How can a small helical protein grip a surface where aromatic rings, exposed backbone and charged side chains lie side by side? This largely loop-built site on a bacterial 3'-5' exonuclease poses that problem: a binder must shield oily groups from water while finding partners for the polar groups it buries.

The target sequence is: MTTIVAGLDIESTGLDFRANHKIIEIAITRYELETQKHIDSLAMRFNPRRSIDPKAQAVHGICLEDLAAEPLLADHASSVASFLSSSDIWIAHNGEAFDIPFIRHELKSYGFSLPDVPLIDTVFSLWATEDGKRPRLEELAFSLGFVYDKAKAHSALYDTDLMMHCFFKAREKYGFYKLPFESA

The starting binder, 63 residues long, is: NRDEIEERLAVLAGRIIREMRKAERLEGSSDPSEQAILANLRAQGAVDIAEYNRLVAEYQRAR

Backbone model:
């Protein structure tokens, strides 16, 4: 049996899609769950046709000028939707609160609805912090012995790849993130 | 209901961390009594982590 897992991460013009913020970068990387074999990836930047909130830019370092020649998300919405819909499980860090609602909102505005795919949200990894609080991705990675390269941080592709390494290592070494249909 | 589950997750996470740290200190030991303690920590850890996974799933279903 082959289970397709899709790790995903976005960068945006700001946090609140209800305030007309837009996705500027998406990475989706798919793996076979049972073998951990990488299948394929989709990594794109988009012209948001609006300004970037300075607080968001301070986090991800992407300025509007960098996006001027990039395509519109509207022109690739079907590809993004197809990539996500063909996956059995989504994996995202804080994706329940941020990435998934944001992506659903944007794709719906272009006429695409996503199925209700189960989500593993790596933010619920309270074991990864000394104080038992929800970890930042950097904290999760550090708890599992990975280096977090701050120069590459908050690039969607880098963050997604790191998260997927954490996901697989925590599953293999400790048994975290196991699903009910998997043997204990 | 989410608040109750999150409290249980936090308690269980603390126990798992302590078990993992103890196991790390004993890894590579050639002392038979420490090897037995390590085996017990790993067994208990597996049980606690399985419960942790169940509670996370329950948390995500709760509204």
């Amino acid at each position: 049996m082959t289970t397709i897992v899709a790790g995903l991460d976005i960068e945006s013009t700001g946090l609140d899609f209800r305030a007309n913020h837009k996705i500027i970068e998406i990475a989706i990387t798919r793996y076979e769950l049972e073998t951990q074999k990488h299948i394929d990836s989709l990594a794109m930047r988009f012209n948001p046709r609006r300004s970037i909130d300075p607080k968001a830019q301070a986090v991800h370092g992407i300025c509007l000028e960098d996006l001027a020649a990039e395509p519109l998300l509207a022109d690739h919405a079907s590809s993004v939707a197809s990539f996500l819909s063909s996956s059995d499980i989504w994996i995202a860090h804080n994706g329940e609160a941020f990435d998934i609602p944001f992506i659903r909102h944007e794709l719906k505005s272009y006429g695409f609805s996503l199925p209700d795919v189960p989500l593993i949200d790596t933010v619920f990894s309270l074991w990864a912090t000394e104080d038992g609080k929800r970890p930042r991705l950097e904290e999760l990675a550090f708890s599992l012995g990975f280096v977090y390269d701050k120069a590459k941080a908050h690039s969607a592709l880098y963050d997604t790849d790191l998260m997927m390494h954490c996901f697989f290592k925590a599953r293999e070494k400790y048994g975290f993130y196991k699903l009910p249909f998997e043997s204990a | 209901n989410r608040d109750e589950i999150e409290e249980r997750l936090a308690v269980l996470a603390g126990r798992i961390i302590r078990e993992m740290r103890k196991a790390e200190r004993l890894e590579g030991s050639s002392d038979p009594s420490e090897q037995a303690i390590l085996a017990n920590l790993r067994a208990q850890g597996a049980v606690d982590i399985a419960e942790y996974n169940r509670l996370v799933a329950e948390y995500q279903r709760a509204r």

All structures and changes in binding described here are computed predictions, not laboratory measurements.

Two binder helices face the site. The first carries Ala13, Ile16, Ile17 and Met20, and the second Ile49, Tyr52, Asn53, Val56, Tyr59 and Gln60. Each step makes replacements in the best design so far, initially the starting binder.

Do Asn53Lys and Gln60Glu together reduce binding to the target?

Prediction: Yes, they reduce it greatly. Binder Asn53 hydrogen-bonds to the backbone of target Gly175 and Tyr177, and binder Gln60 to that of target Leu119. With both neutral amides exchanged for charged groups, the binder has no reliable placement. Losing those bonds may be responsible, but this step cannot separate the two replacements.

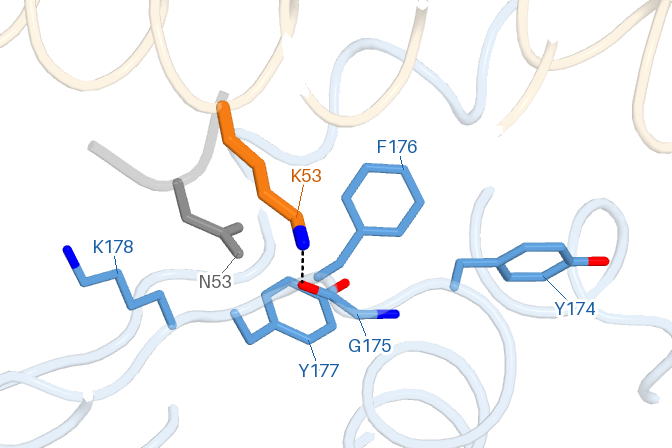
Asn53Lys near target residues Tyr174 to Lys178, with the old side chain gray, the new one orange and the target's residues blue. Dashes in these pictures mark polar contacts in a single prediction; the text follows the consensus of the predictions, so the two can differ.

Consider Ile49Arg. Does it raise, lower, or preserve binding to the target?

Prediction: Lowers it sharply. Binder Ile49 rests against target Tyr174, Gly175 and Phe176, whereas the arginine variant yields no trustworthy complex. A charged group is probably a poor substitute for compact hydrocarbon on this patch.

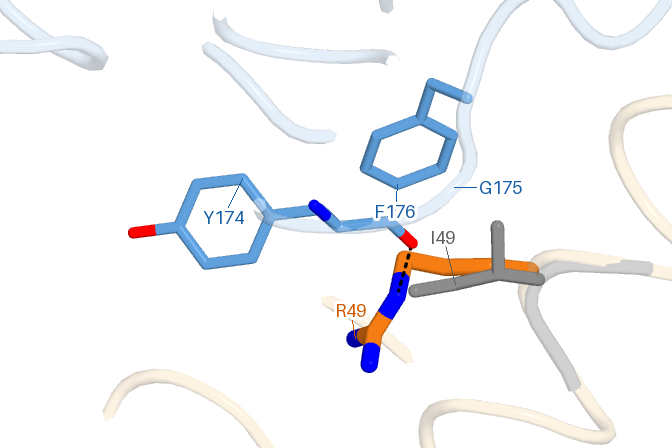
Ile49Arg beside target Tyr174, Gly175 and Phe176.

Any binding benefit from Arg21Asp with Tyr59Arg?

Prediction: None. The pair is a serious liability. Arg21, on the binder's first helix, only grazes target Glu130, while binder Tyr59 lies against target Phe124 and hydrogen-bonds to target Arg134. The variant's contacts cannot be established. Each replacement could bring like charges together, so either might contribute.

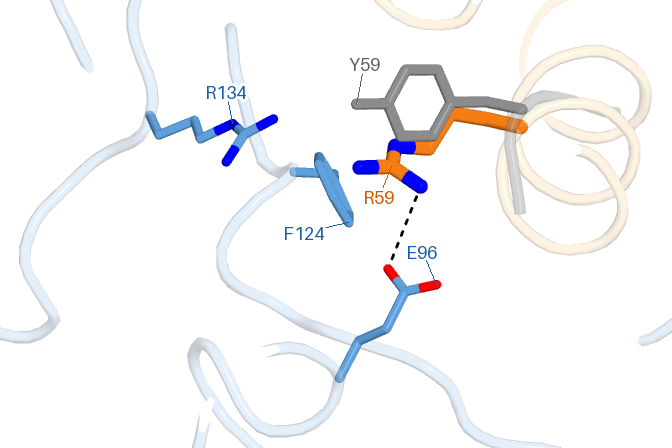
Tyr59Arg with target Glu96, Phe124 and Arg134.

Could you please tell me whether Gln60Glu alone improves this binder's affinity for the target?

Prediction: No, affinity drops. Binder Gln60 bonds to the backbone of target Leu119 and touches target Phe124. Glutamate loses both contacts and sits near target Glu96. Its carboxylate cannot donate a hydrogen bond, and repulsion between the two acids is a likely cost.

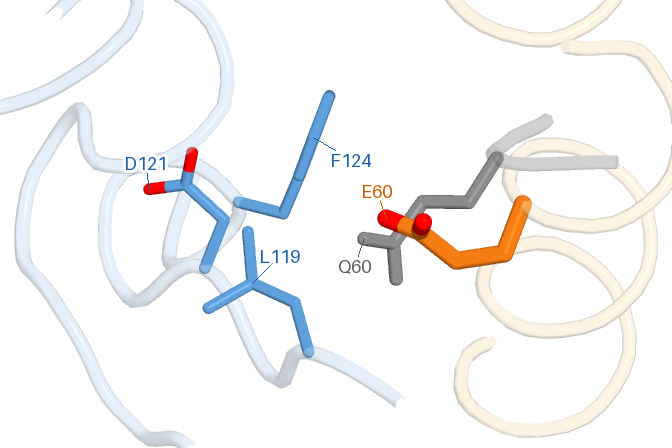
Gln60Glu near target Leu119, Asp121 and Phe124.

Does Asn53Gln reduce binding to the target?

Prediction: Yes, it reduces it. Glutamine keeps the amide with which binder Asn53 meets the backbone of target Gly175 and Tyr177, but adds a carbon, and the binder's placement becomes uncertain. This suggests that, in the starting design, the amide's exact position matters.

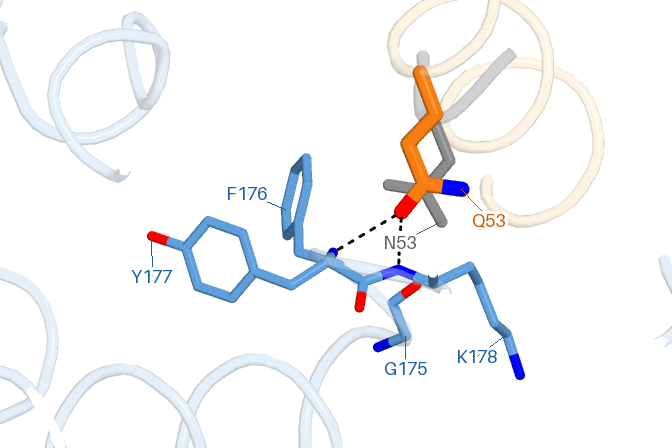
Asn53Gln alongside target Gly175, Phe176, Tyr177 and Lys178.

Consider Glu24Met with Asn53His. Does the pair raise, lower, or preserve binding?

Prediction: Lowers it greatly. Glu24, on the binder's first helix, has no lasting target contact, whereas binder Asn53 has its backbone bonds and touches target Phe176. Suspicion therefore falls on the histidine, though two replacements and no dependable complex leave the cause unsettled.

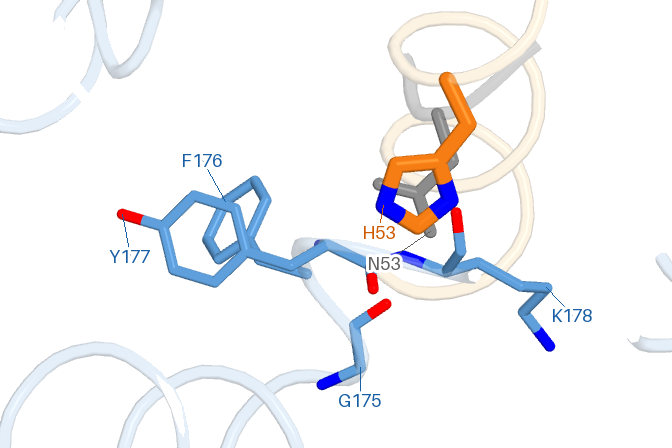
Asn53His with target residues Gly175 to Lys178.

Any binding benefit from Ile17Phe?

Prediction: Yes, a large predicted benefit. Binder Ile17 touches target Trp127, while phenylalanine extends across Ala128, Thr129 and Glu130 of that loop as well. The broad ring plausibly covers surface that isoleucine cannot reach. Binder Ile16 and Met20 also settle against target Trp127, although some packing around target Gly175 and Phe176 is lost or rearranged. Ile17Phe is carried forward.

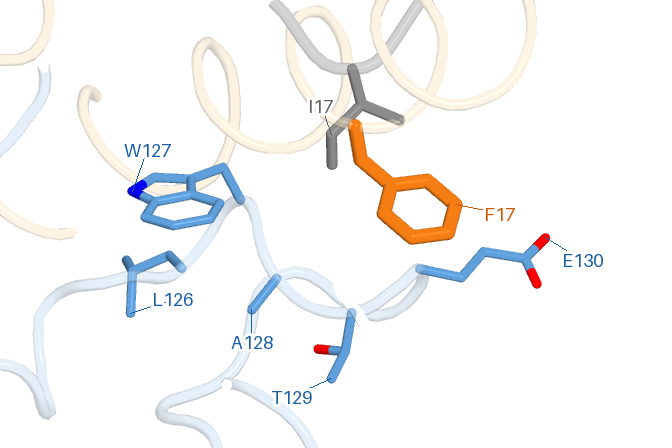
Ile17Phe beside target residues Leu126 to Glu130, including Trp127.

Would you kindly tell me whether Asn53Glu with Gln60Ile improves affinity?

Prediction: No, affinity is steady. In the best design so far, binder Asn53 bonds to the backbone of target Gly175. Glutamate instead bonds to the backbone of target Tyr177 and Lys178, lying against both and Phe176. Binder position 60 trades its bond to target Leu119 for nonpolar contact with target Phe124. The new contacts may offset the old, and neither replacement is kept.

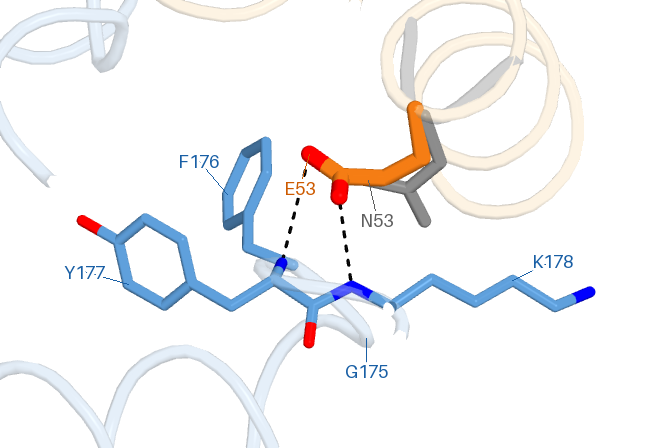
Asn53Glu near target Gly175, Phe176, Tyr177 and Lys178.

Does Arg21Tyr reduce binding to the target?

Prediction: No, binding holds. Binder Arg21 now hydrogen-bonds to the backbone of target Ser143, and tyrosine finds no consistent partner. That bond seems to contribute little. With nothing gained, arginine stays.

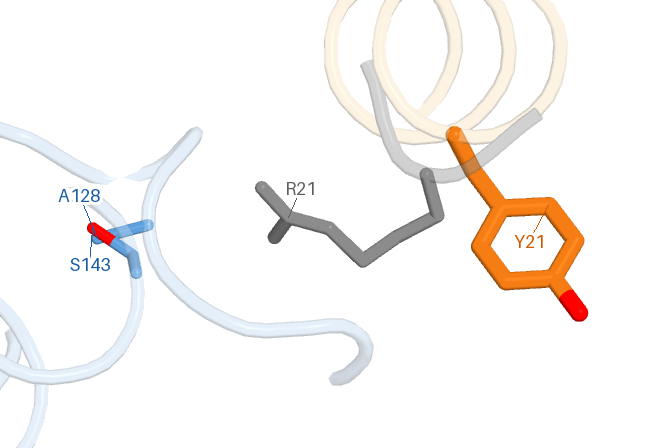
Arg21Tyr with target Ala128 and Ser143.

Consider Phe17Trp with Asn53Ala. Does the pair raise, lower, or preserve binding?

Prediction: Lowers it. Tryptophan keeps contact with target Trp127, Thr129 and Glu130 but loses Ala128, and alanine gives up the asparagine's contacts with target Gly175 and Lys178. Binder Tyr52 also parts from target Phe176, and binder Gln60 from target Leu119. The bulkier ring, the missing amide or both could be responsible.

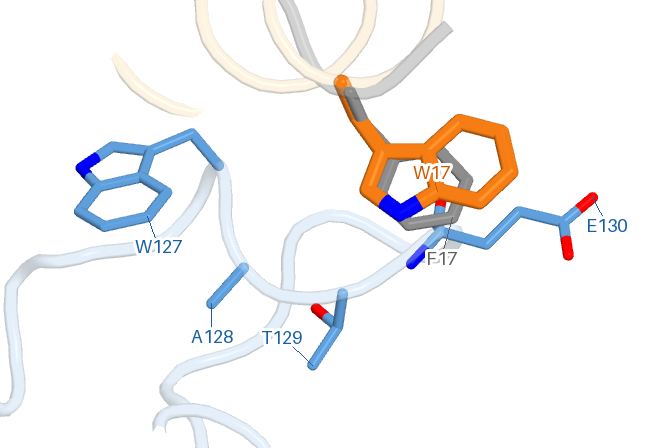
Phe17Trp beside target Trp127, Ala128, Thr129 and Glu130.

Any binding benefit from Arg2Glu with Ala10Tyr, both on the first helix?

Prediction: No benefit, no harm. Binder position 2 loses its salt bridge to target Glu96, while tyrosine makes fuller contact with target Gly132 than alanine does. Elsewhere, binder Ile16 regains target Phe176, binder Gln60 loses its backbone bond, and binder Arg63 approaches the like-charged target Arg134. Gains and losses may cancel, and the pair is set aside.

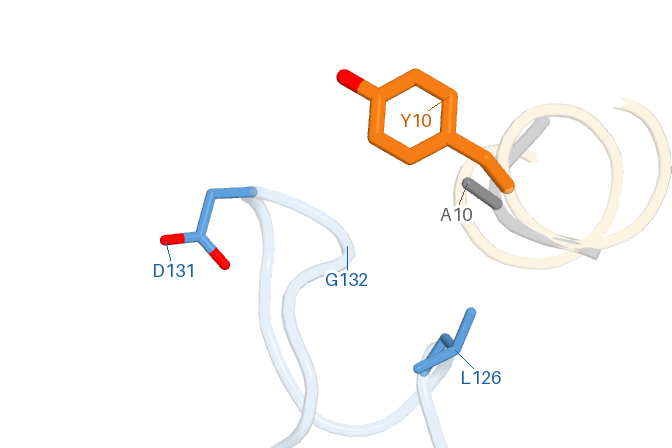
Ala10Tyr near target Leu126, Asp131 and Gly132.

I'd be obliged to know: does Ala13Gly with Gly14Arg improve affinity?

Prediction: Yes, affinity improves. Binder Ala13 sits against target Leu126 and Trp127, which glycine only brushes. Next door, where binder Gly14 has no stable contact, arginine lies along target Asp131 and Gly132 and hydrogen-bonds to the Asp131 backbone. This added reach plausibly outweighs the lost packing, including that of binder Met20 on target Phe176, but neither replacement is tested alone. Both are carried forward.

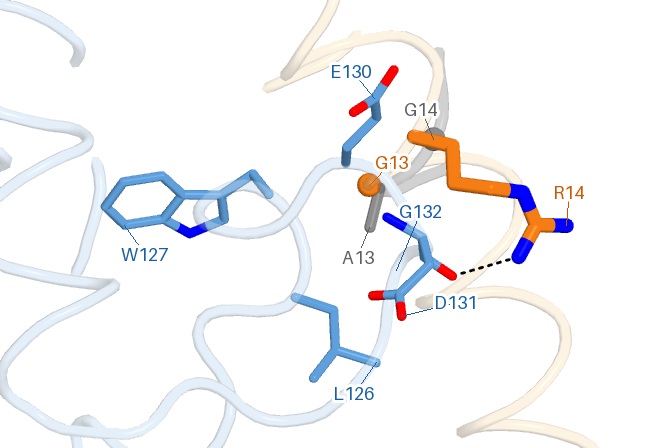
Ala13Gly and Gly14Arg with target Leu126, Trp127, Glu130, Asp131 and Gly132.

Does Glu6Gln reduce binding to the target?

Prediction: No, binding holds. Glu6, on the binder's first helix, forms a salt bridge with target Arg134, and glutamine keeps a hydrogen bond to the same residue. A neutral acceptor appears sufficient, but offers no advantage, so glutamate remains.

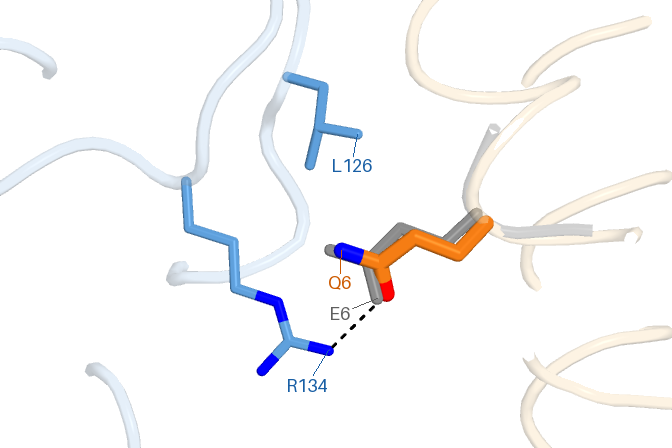
Glu6Gln near target Leu126 and Arg134.

Consider Gly13Ala with Phe17Ile. Does the pair raise, lower, or preserve binding?

Prediction: Lowers it sharply. These reversions leave Arg14 as the binder's only difference from the start, and no reliable complex emerges, so that arginine seems insufficient by itself. Given the earlier effect of Ile17Phe alone, removing the ring from target residues Trp127 to Glu130 is the likely cause, though the restored alanine may contribute.

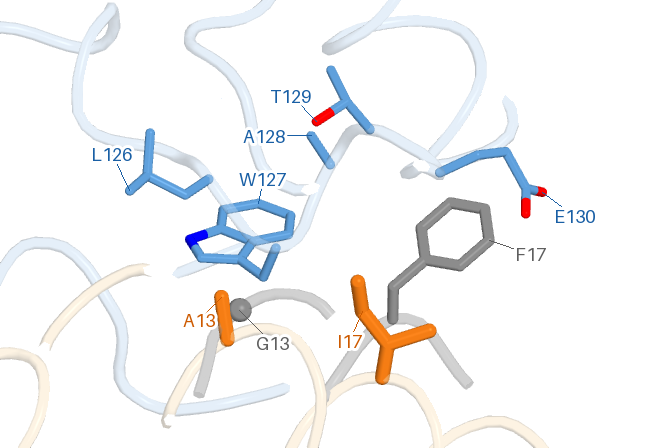
Gly13Ala and Phe17Ile beside target residues Leu126 to Glu130.

Any binding benefit from Phe17His?

Prediction: No benefit, no harm. Histidine loses phenylalanine's contact with target Ala128 but still covers target Trp127, Thr129 and Glu130, and adds a hydrogen bond to the Trp127 backbone. A flat ring of modest size seems to suit this loop even when polar. Phenylalanine is retained.

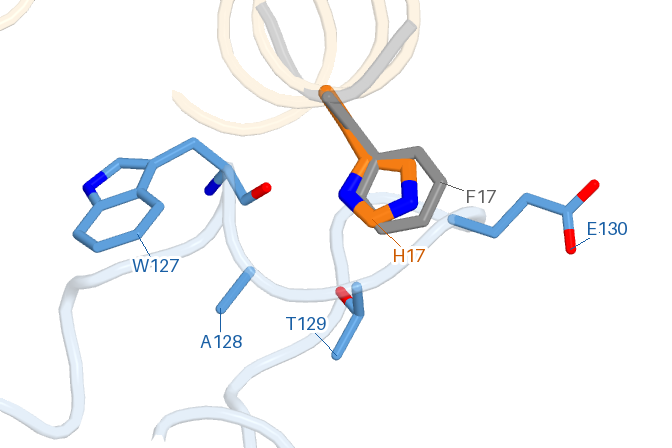
Phe17His with target Trp127, Ala128, Thr129 and Glu130.

Could you please tell me whether Tyr59Leu improves affinity?

Prediction: No, affinity is steady. Leucine keeps the contact with target Phe124, which binder Glu6 now also touches, but cannot make tyrosine's hydrogen bond to target Arg134. Nonpolar packing therefore looks like this position's main job. Tyrosine stays.

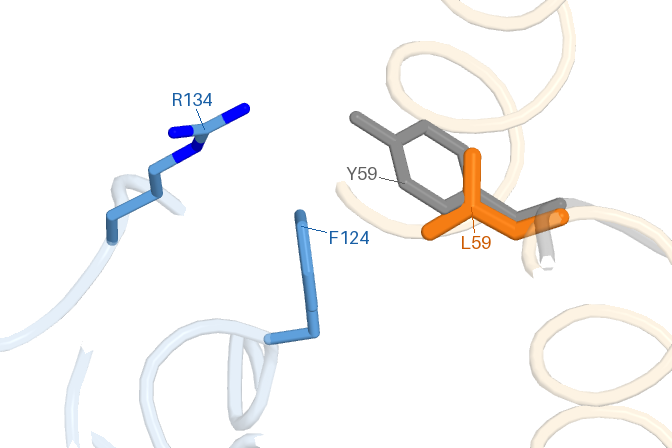
Tyr59Leu beside target Phe124 and Arg134.

Does Glu24Arg reduce binding to the target?

Prediction: No, binding holds. Glutamate only skims target Ser143 and Tyr174, and arginine is similarly peripheral at target Phe142 and Ser143. Binder Arg21 meanwhile exchanges its bond to target Ser143 for a salt bridge with target Glu130. This edge apparently accepts either charge, and the replacement is not kept.

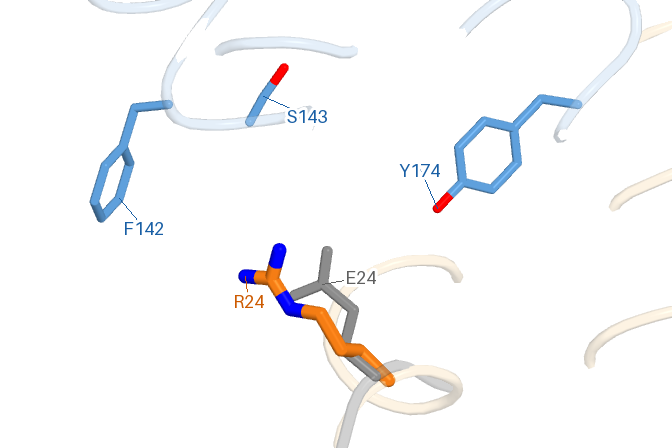
Glu24Arg near target Phe142, Ser143 and Tyr174.

The best design overall carries Ala13Gly, Gly14Arg and Ile17Phe. It has a confidently modelled interface and is predicted to bind far better than the starting binder.

Its sequence is: NRDEIEERLAVLGRRIFREMRKAERLEGSSDPSEQAILANLRAQGAVDIAEYNRLVAEYQRAR

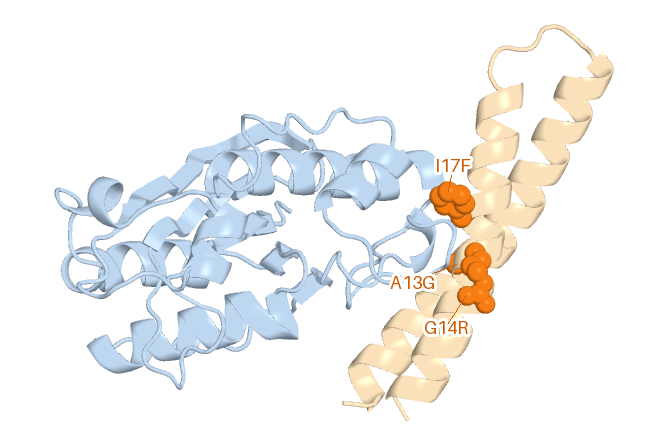
The whole final complex, with the target pale blue, the binder pale orange and the side chains that differ from the start as orange spheres.

The predictions favor, above all, a moderately sized ring at binder position 17, spread over target Trp127 to Glu130. Phenylalanine and histidine both serve, isoleucine does much worse, and tryptophan appears only in an unfavorable pair. They also favor Gly13 together with Arg14, whose long side chain reaches the backbone of target Asp131.

Nonpolar contacts surround these positions: binder Ile16, Met20, Ile49 and Tyr52 cover target Trp127, Tyr174 and Phe176, although of these binder residues only Ile49 is varied. Tyrosine or leucine at binder position 59 suits target Phe124. Binder Tyr52, Asn53 and Gln60 supply hydrogen bonds to the target backbone, and with Phe17 present, Glu53 paired with Ile60 does about as well. Charge seems less critical at binder positions 6, 21 and 24, each of which tolerates a change in it.

The predictions argue against arginine at binder position 49, glutamate at 60 near target Glu96, and Asp21 combined with Arg59. Position 53 calls for caution, since even glutamine lowers predicted binding in the starting design, and the only tolerated variant still hydrogen-bonds to the target backbone.